A tyrosine on a helix of the prophage CP4-57 integrase, from Pseudomonadota, stands out in this binding site. Around it lie small hydrophobic side chains and several charged ones, and a 71-residue helical minibinder rests against them.

Target sequence: MTIARIGEFFQRLEGYTNRKTQLALQLLILTLTRSGELRHGQWIEIIDKDWHIPAERMKMKRPHIVPLSDWALEILAEMRSLNKYGSPYFVTGNRNQPLSDMTLSKAMERLGYKGIAVPHGFRAMGSSVLNESGLWNPDAIERQLAHAESNAVRAAYNRAEYLDERRKMLQWYSDFIHQKISMK

Starting binder: NRARLREIRRLAQRMFDAGDRLDASGGDEAERQVALIFESVDQIIPLLKTDEDKALFRRLAGAYFARKARQ

Predicted starting complex, target first:
């Protein structure tokens, strides 16, 4: 998925019948997380305006903090209003189960992106937008994408050092996406 | 303010001591030291309220990394 196509993507997404799946894809875009991290996200992991992903659910086995933009918080508020059965997962599947890994990939195919874009591709789009903007420290971008750092003390230090910048960065990215879709 | 800076120093030292123990360990012990490192920084993060707080933690971490680079 390229940033040039994001407006068309949101227009198609607006027509998708399953609202929880629409919101899940929007949240995936705005948080720059991996599909598995999002699908297993729980309400108890959200503290104030941050989503705290425990180490065991990260590819790199390091805990990860995801700052939540205003738009991401609105999506979570709507997901909570749709959580009729009290699921611990904020992206709820059937019978309080996590949303299945195929649900997001099937949605992309039904939106007409089979062979064109997959849910993981939104991270590459985000990386390109953030890096090409020239506004953000490359290390903050790497930390947001939860890319590997082999040294545990440096990984922990970087978690603290870039957190405030990443809050501003994700809010900016959310506003940038919102502007792109609002122009159309 | 002075109490917060003292607590930052204490938790940073705990984090760096765990890093030293991690370098000397493997298996389950290494996992325990990694957990302690991240627990320590998660207790430091809410204490980093001012530029002085952040500068202190950055300076302490810089000293640790400089020491490790000389081993």
């Amino acid at each position: 998925m390229t940033i040039a196509r994001i407006g068309e993507f949101f227009q198609r997404l607006e027509g998708y019948t399953n609202r929880k799946t629409q919101l899940a894809l929007q949240l995936l875009i705005l948080t720059l997380t991996r599909s598995g991290e999002l699908r297993h996200g729980q309400w108890i992991e959200i503290i104030d305006k941050d989503w705290h992903i425990p180490a065991e659910r990260m590819k790199m086995k390091r805990p990860h903090i995801v700052p939540l933009s205003d738009w991401a918080l609105e999506i979570l508020a709507e997901m909570r209003s749709l959580n009729k059965y009290g699921s611990p997962y904020f992206v709820t599947g059937n019978r309080n189960q996590p949303l299945s890994d195929m649900t997001l990939s099937k949605a992309m195919e039904r939106l007409g992106y089979k062979g064109i874009a997959v849910p993981h591709g939104f991270r590459a789009m985000g990386s390109s937008v953030l890096n090409e903007s020239g506004l953000w420290n490359p290390d903050a971008i790497e930390r947001q994408l939860a890319h590997a750092e082999s040294n545990a003390v440096r990984a922990a230090y970087n978690r603290a050092e870039y957190l405030d910048e990443r809050r501003k960065m994700l809010q900016w990215y959310s506003d940038f996406i919102h502007q792109k879709i609002s122009m159309k | 303010n002075r109490a917060r800076l003292r607590e930052i120093r204490r938790l940073a030292q705990r984090m760096f001591d765990a890093g030293d123990r991690l370098d000397a360990s493997g298996g389950d012990e290494a996992e325990r030291q990694v957990a302690l490192i991240f627990e320590s920084v998660d207790q430091i993060i809410p204490l980093l309220k001012t530029d002085e707080d952040k500068a202190l933690f950055r300076r302490l971490a810089g000293a640790y990394f400089a020491r490790k680079a000389r081993q």

The tyrosine is Y157, and every residue numbered above 150 belongs to the target. All structures here are computed, and each outcome reflects a predicted interface score rather than a measured affinity. Each trial is compared with the parent sequence, the best design up to that point.

## Trial 1: I45M

I45, on the binder's second helix, rests against A160. With methionine, predicted binding is improved. M45 keeps A160 and adds R159 and L163, probably because its longer, flexible chain reaches further. I45M enters the parent sequence.

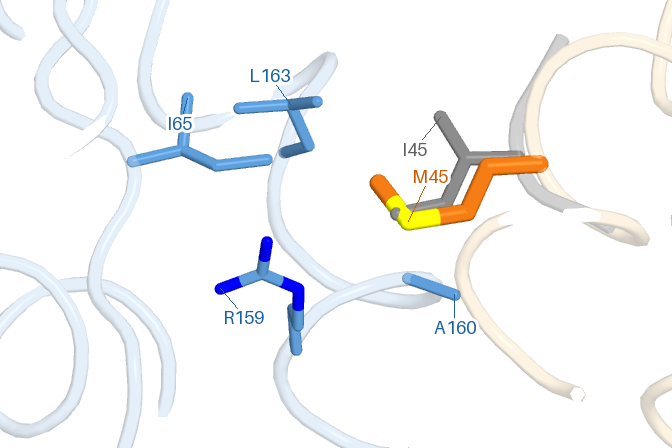
I45M near target I65, R159, A160 and L163, with the old side chain gray, the new one orange and the target's residues blue. In every panel, a dashed line is a polar contact in that particular model; the discussion ignores those that don't recur across predictions.

## Trial 2: M45V

Valine replaces the methionine spanning R159, A160 and L163. The variant is predicted to bind worse. V45 touches only A160, supporting the idea that reach matters, so M45 stays.

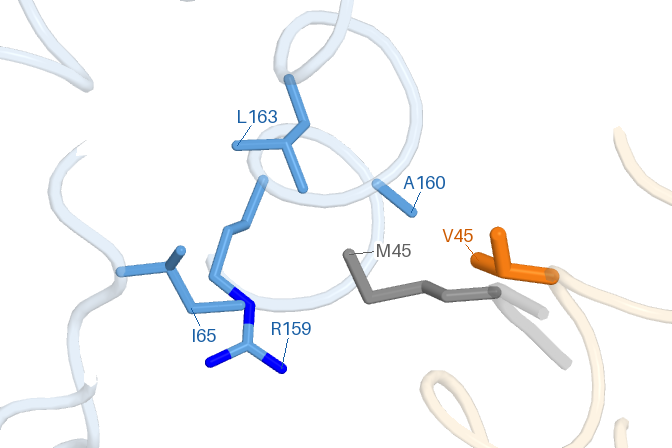
M45V beside target I65, R159, A160 and L163.

## Trial 3: M15V, V41W, D42N, M45Y

Binder M15, on the first helix, and V41 both touch A156. D42 forms a salt bridge with R159, while M45 covers R159, A160 and L163. Predicted binding is sharply reduced, and no reliable complex emerges. Aromatic crowding and the lost charge are both plausible causes.

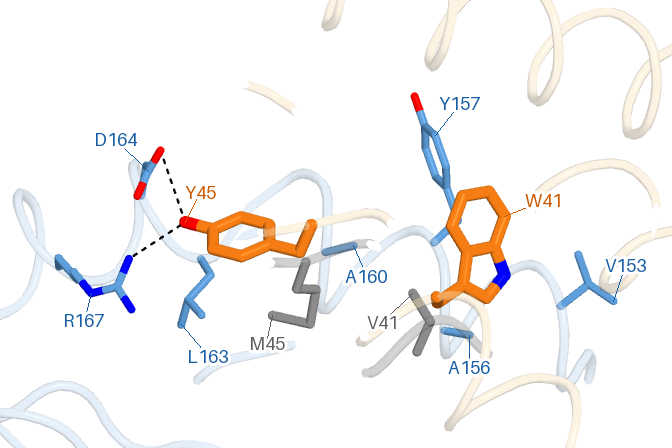
M45Y and V41W with target A156, Y157, A160 and L163.

## Trial 4: M15N, I37L, F38A, F65L

In the binder, M15 touches A156, I37 meets A152 and V153, and F65 lies against V153, R154 and Y157. F38 spreads across the target's R62, P63, A155, A156 and R159. This combination is far inferior by the score, and its placement is uncertain. It may shed too much hydrophobic surface at once.

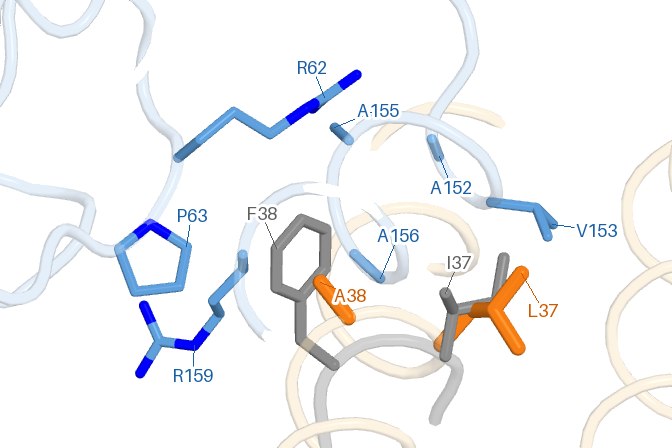
F38A and I37L, overlaid on the parent's pose, near target R62, P63, A152, V153 and A156.

## Trial 5: F38L, D42N, M45F, K54N

These substitutions alter the packing of binder F38 and M45 around R159, and neutralize the salt bridges from D42 to R159 and K54 to D164. The predicted effect is strongly negative. Without a trustworthy pose, lost charge pairing is only a suspect.

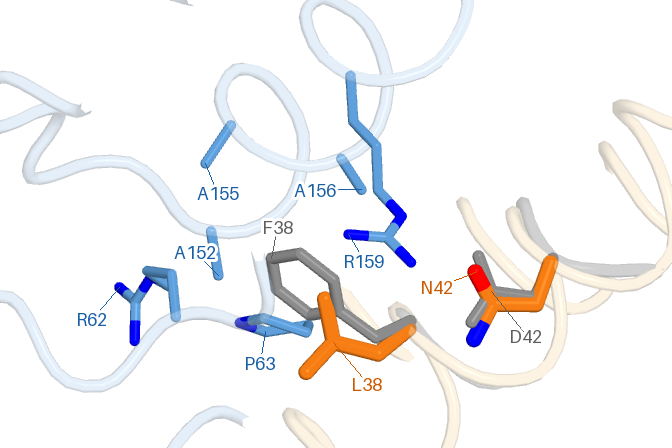
F38L and D42N, overlaid on the parent's pose, near target R62, P63, A156 and R159.

## Trial 6: V41I

Binder V41 sits against A156, and isoleucine adds just one carbon. The substitution is predicted to impair binding greatly. I41 touches A160 as well as A156, so the contacts alone do not explain this. Against such small alanines, extra bulk may hold the helices apart.

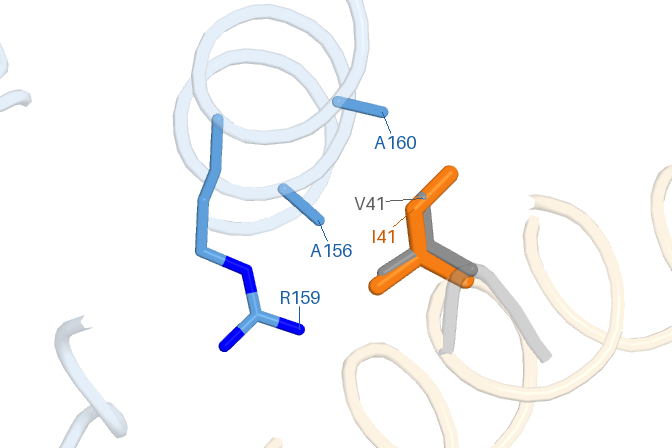
V41I facing target A156, R159 and A160.

## Trial 7: F38Y, V41I

The isoleucine opposite A156 is now paired with a hydroxyl on binder F38, the ring between the target's R62–P63 loop and its helix. Predicted binding is greatly reduced. Y38 retains target R62, P63 and A156 but loses A155 and R159, and I41 again reaches A160. Since V41I alone is costly, the tyrosine's share is unclear.

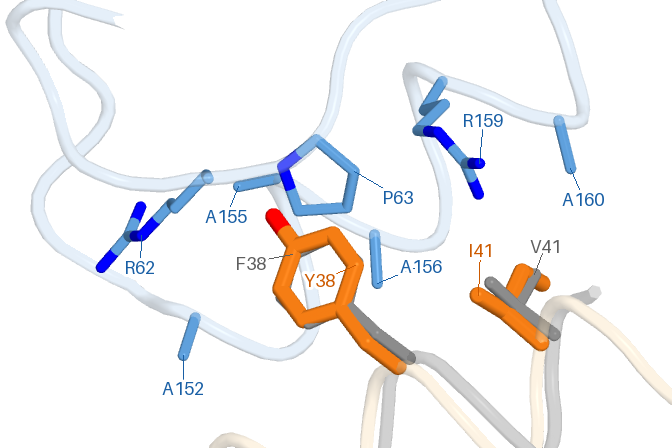
F38Y and V41I with target R62, P63, A156, R159 and A160.

## Trial 8: F57L, F65L

Both rings on the binder's third helix touch Y157, and F65 also meets V153 and R154. The double leucine variant is superior by the score. L57 keeps Y157, L65 keeps only R154, and binder R58 now leans on Y157. Smaller side chains may let the helix settle differently, though neither can be credited alone. Both substitutions carry forward.

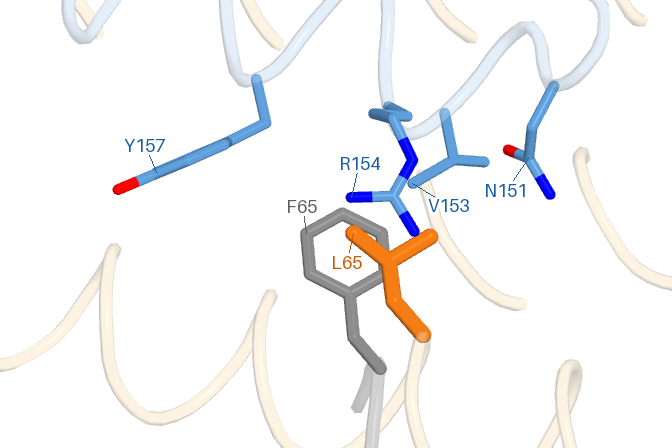
F65L beside target N151, V153, R154 and Y157.

## Trial 9: V34A, L65F

Binder V34 only grazes the target's K61 and R62, while binder L65 touches R154. Together, the substitutions are predicted to impair binding. F65 regains V153 and Y157, but A34 makes no lasting contact and binder M15 loses a contact with V153. Those losses may outweigh the restored ring, and the parent sequence stands.

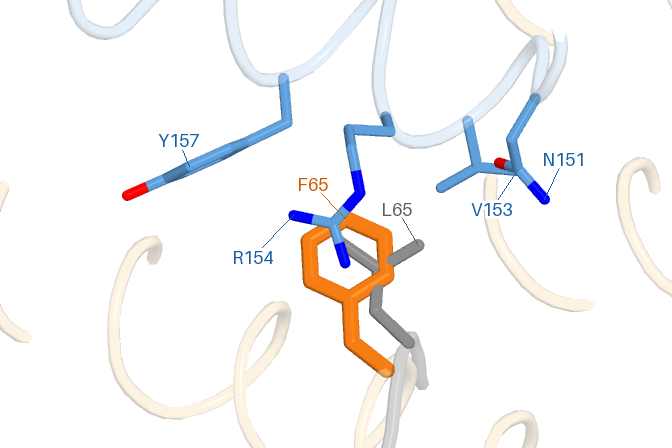
L65F beside target N151, V153, R154 and Y157.

## Trial 10: F16L, D42M, L57Q, A61S

Binder F16 touches V153, D42 pairs with R159, and L57 and A61 lie against Y157. The variant is predicted to bind much worse, with no dependable pose. Removing a charge pair while making the tyrosine's neighbors polar could explain it.

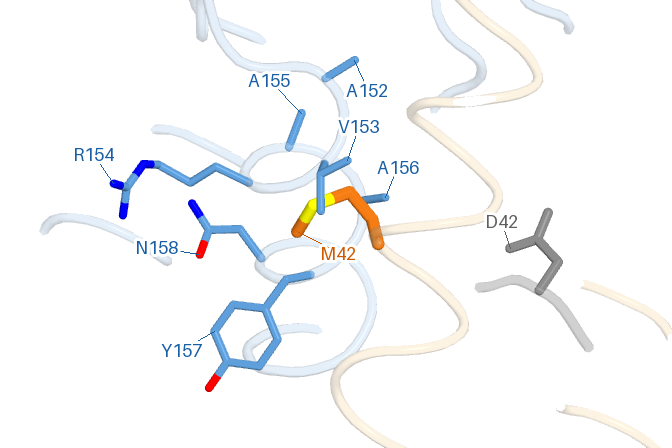
D42M, overlaid on the parent's pose, with target A155, A156, Y157 and N158.

## Trial 11: F38D, L48F, G62A, L65F

Binder F38 lies between target R62 and R159, also touching P63, A155 and A156. The binder's loop residue L48 brushes A160, its G62 has no persistent contact, and its L65 touches R154. The predicted effect is positive, and all four substitutions join the parent sequence.

D38 stays against target R62 and P63, forms salt bridges with R62 and R159, and makes a backbone hydrogen bond with R159. A carboxylate plausibly suits this spot between arginines, although the gain belongs to the set. F48 still only brushes A160, A62 stays clear of the target, and F65 recovers V153 and Y157. Elsewhere, V34 settles against target R62 and M45 reaches target I65, while R58 leaves Y157.

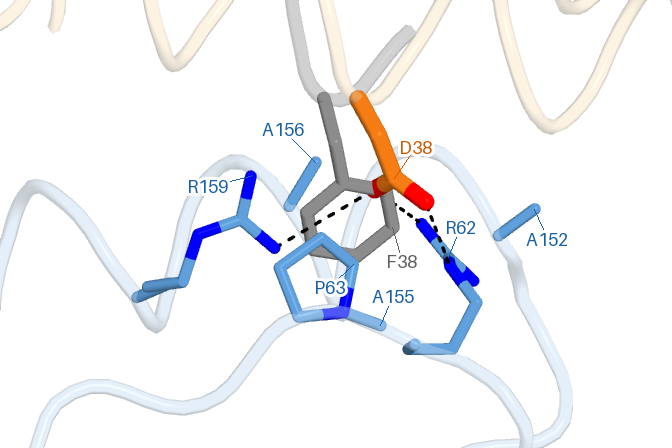
F38D among target R62, P63, A156 and R159.

## Trial 12: Y64D

Binder Y64 covers V153. With aspartate, predicted binding is reduced. D64 finds no steady partner, and binder F65 also loses V153, suggesting that the tyrosine supports a small hydrophobic cluster.

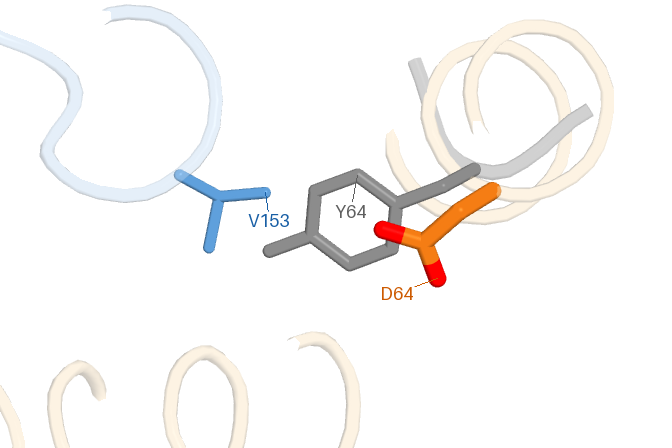
Y64D beside target V153.

## Trial 13: D38Q

Glutamine replaces the binder aspartate that bridges target R62 and R159. The result is far inferior by the score. Q38 scarcely reaches either arginine, V34 loses target R62, and M45 loses target I65. The short, charged side chain appears to anchor this whole edge of the interface.

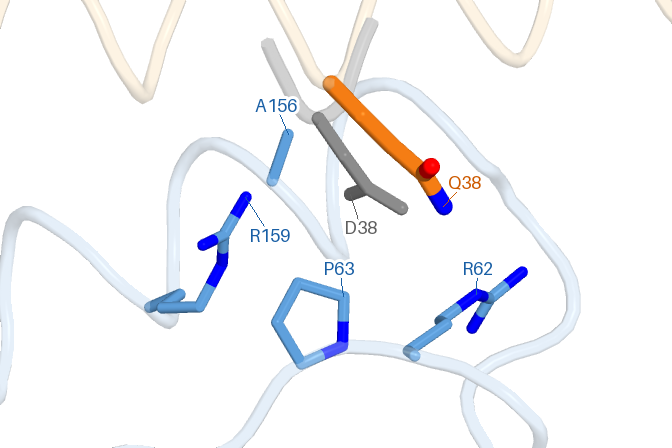
D38Q with target R62, P63, A156 and R159.

## Trial 14: D38F, V41M, F48L, K54R

In the binder, D38 pairs with the arginines, V41 meets A156, F48 skims A160, and K54 pairs with D164. Predicted binding is severely reduced, and the binder cannot be placed reliably. Losing D38 and enlarging V41 are likely contributors, given the single substitutions at those positions.

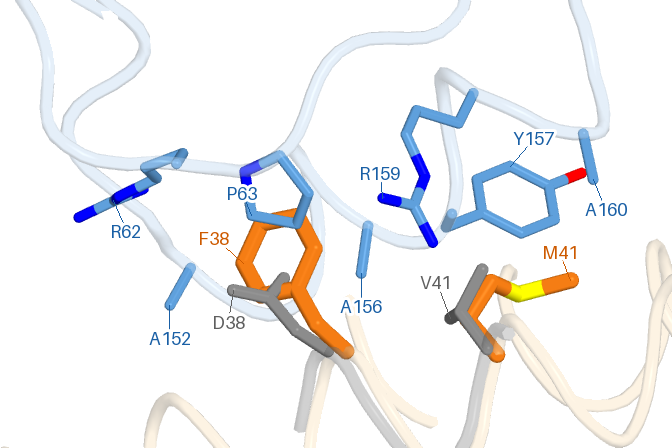
D38F and V41M with target R62, P63, A156, R159 and A160.

## Trial 15: M15K, K54Q

Binder M15 now lies against V153, and K54 forms its salt bridge with D164. The pair is predicted to bind far worse and yields no convincing complex. A charge beside the valine or the loss of the bridge could be responsible.

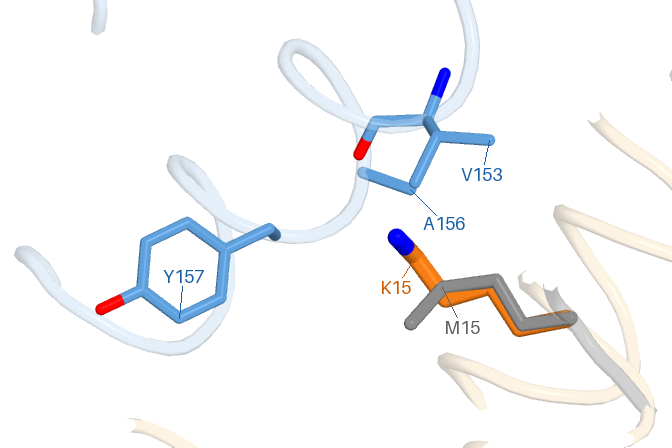
M15K, overlaid on the parent's pose, near target V153, A156 and Y157.

## Trial 16: R58E

This reverses the charge of binder R58, the salt-bridge partner of E161. The predicted effect is strongly negative. E58 sits close to E161, so attraction has presumably become repulsion.

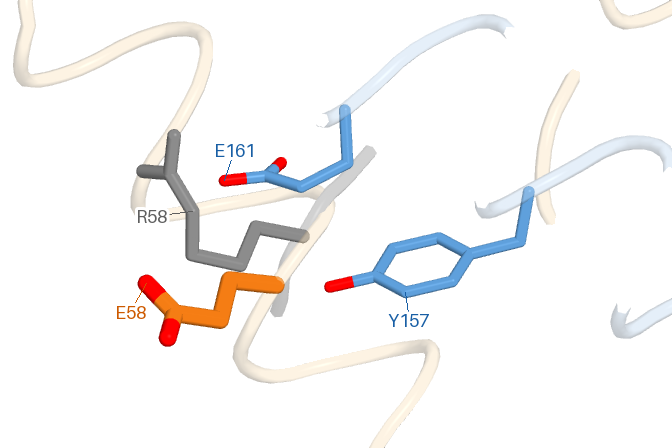
R58E beside target Y157 and E161.

## Trial 17: V41F

Phenylalanine replaces the binder valine resting on A156. It is predicted to impair binding severely, and no credible pose remains. As with isoleucine, there seems to be too little room.

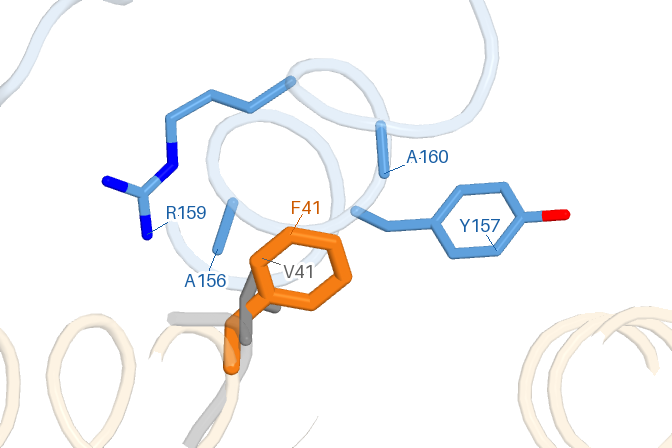
V41F facing target A156, Y157, R159 and A160.

## What the target wants

The best design comes from trial 11 and carries F38D, I45M, L48F, F57L and G62A. It has a confidently modelled interface and is predicted to bind far better than the starting binder.

Final binder: NRARLREIRRLAQRMFDAGDRLDASGGDEAERQVALIDESVDQIMPLFKTDEDKALLRRLAAAYFARKARQ

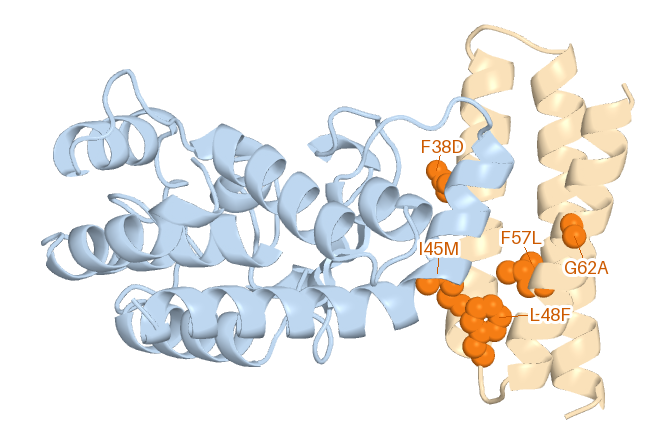
The final complex, with the target pale blue, the binder pale orange and side chains that differ from the start as orange spheres.

The predictions favor a close hydrophobic fit bordered by complementary charges. Binder position 41 should stay small opposite A156, as valine is, while position 45 benefits from methionine's reach toward A160, L163 and target I65. Binder M15, F16, I37, Y64 and F65 surround V153, and L57, A61 and F65 cover Y157. The case for phenylalanine over leucine at binder position 65 remains unsettled, as does the value of binder F48 and A62.

Among the charges, the clearest predicted preferences are aspartate at binder position 38, between target R62 and R159, and arginine at 58, opposite E161. The bridges from D42 to R159 and K54 to D164 look worth keeping, though neither is tested alone. The predictions argue against extra bulk at binder position 41, a short side chain at 45, glutamine at 38, and an acid at 58 or 64.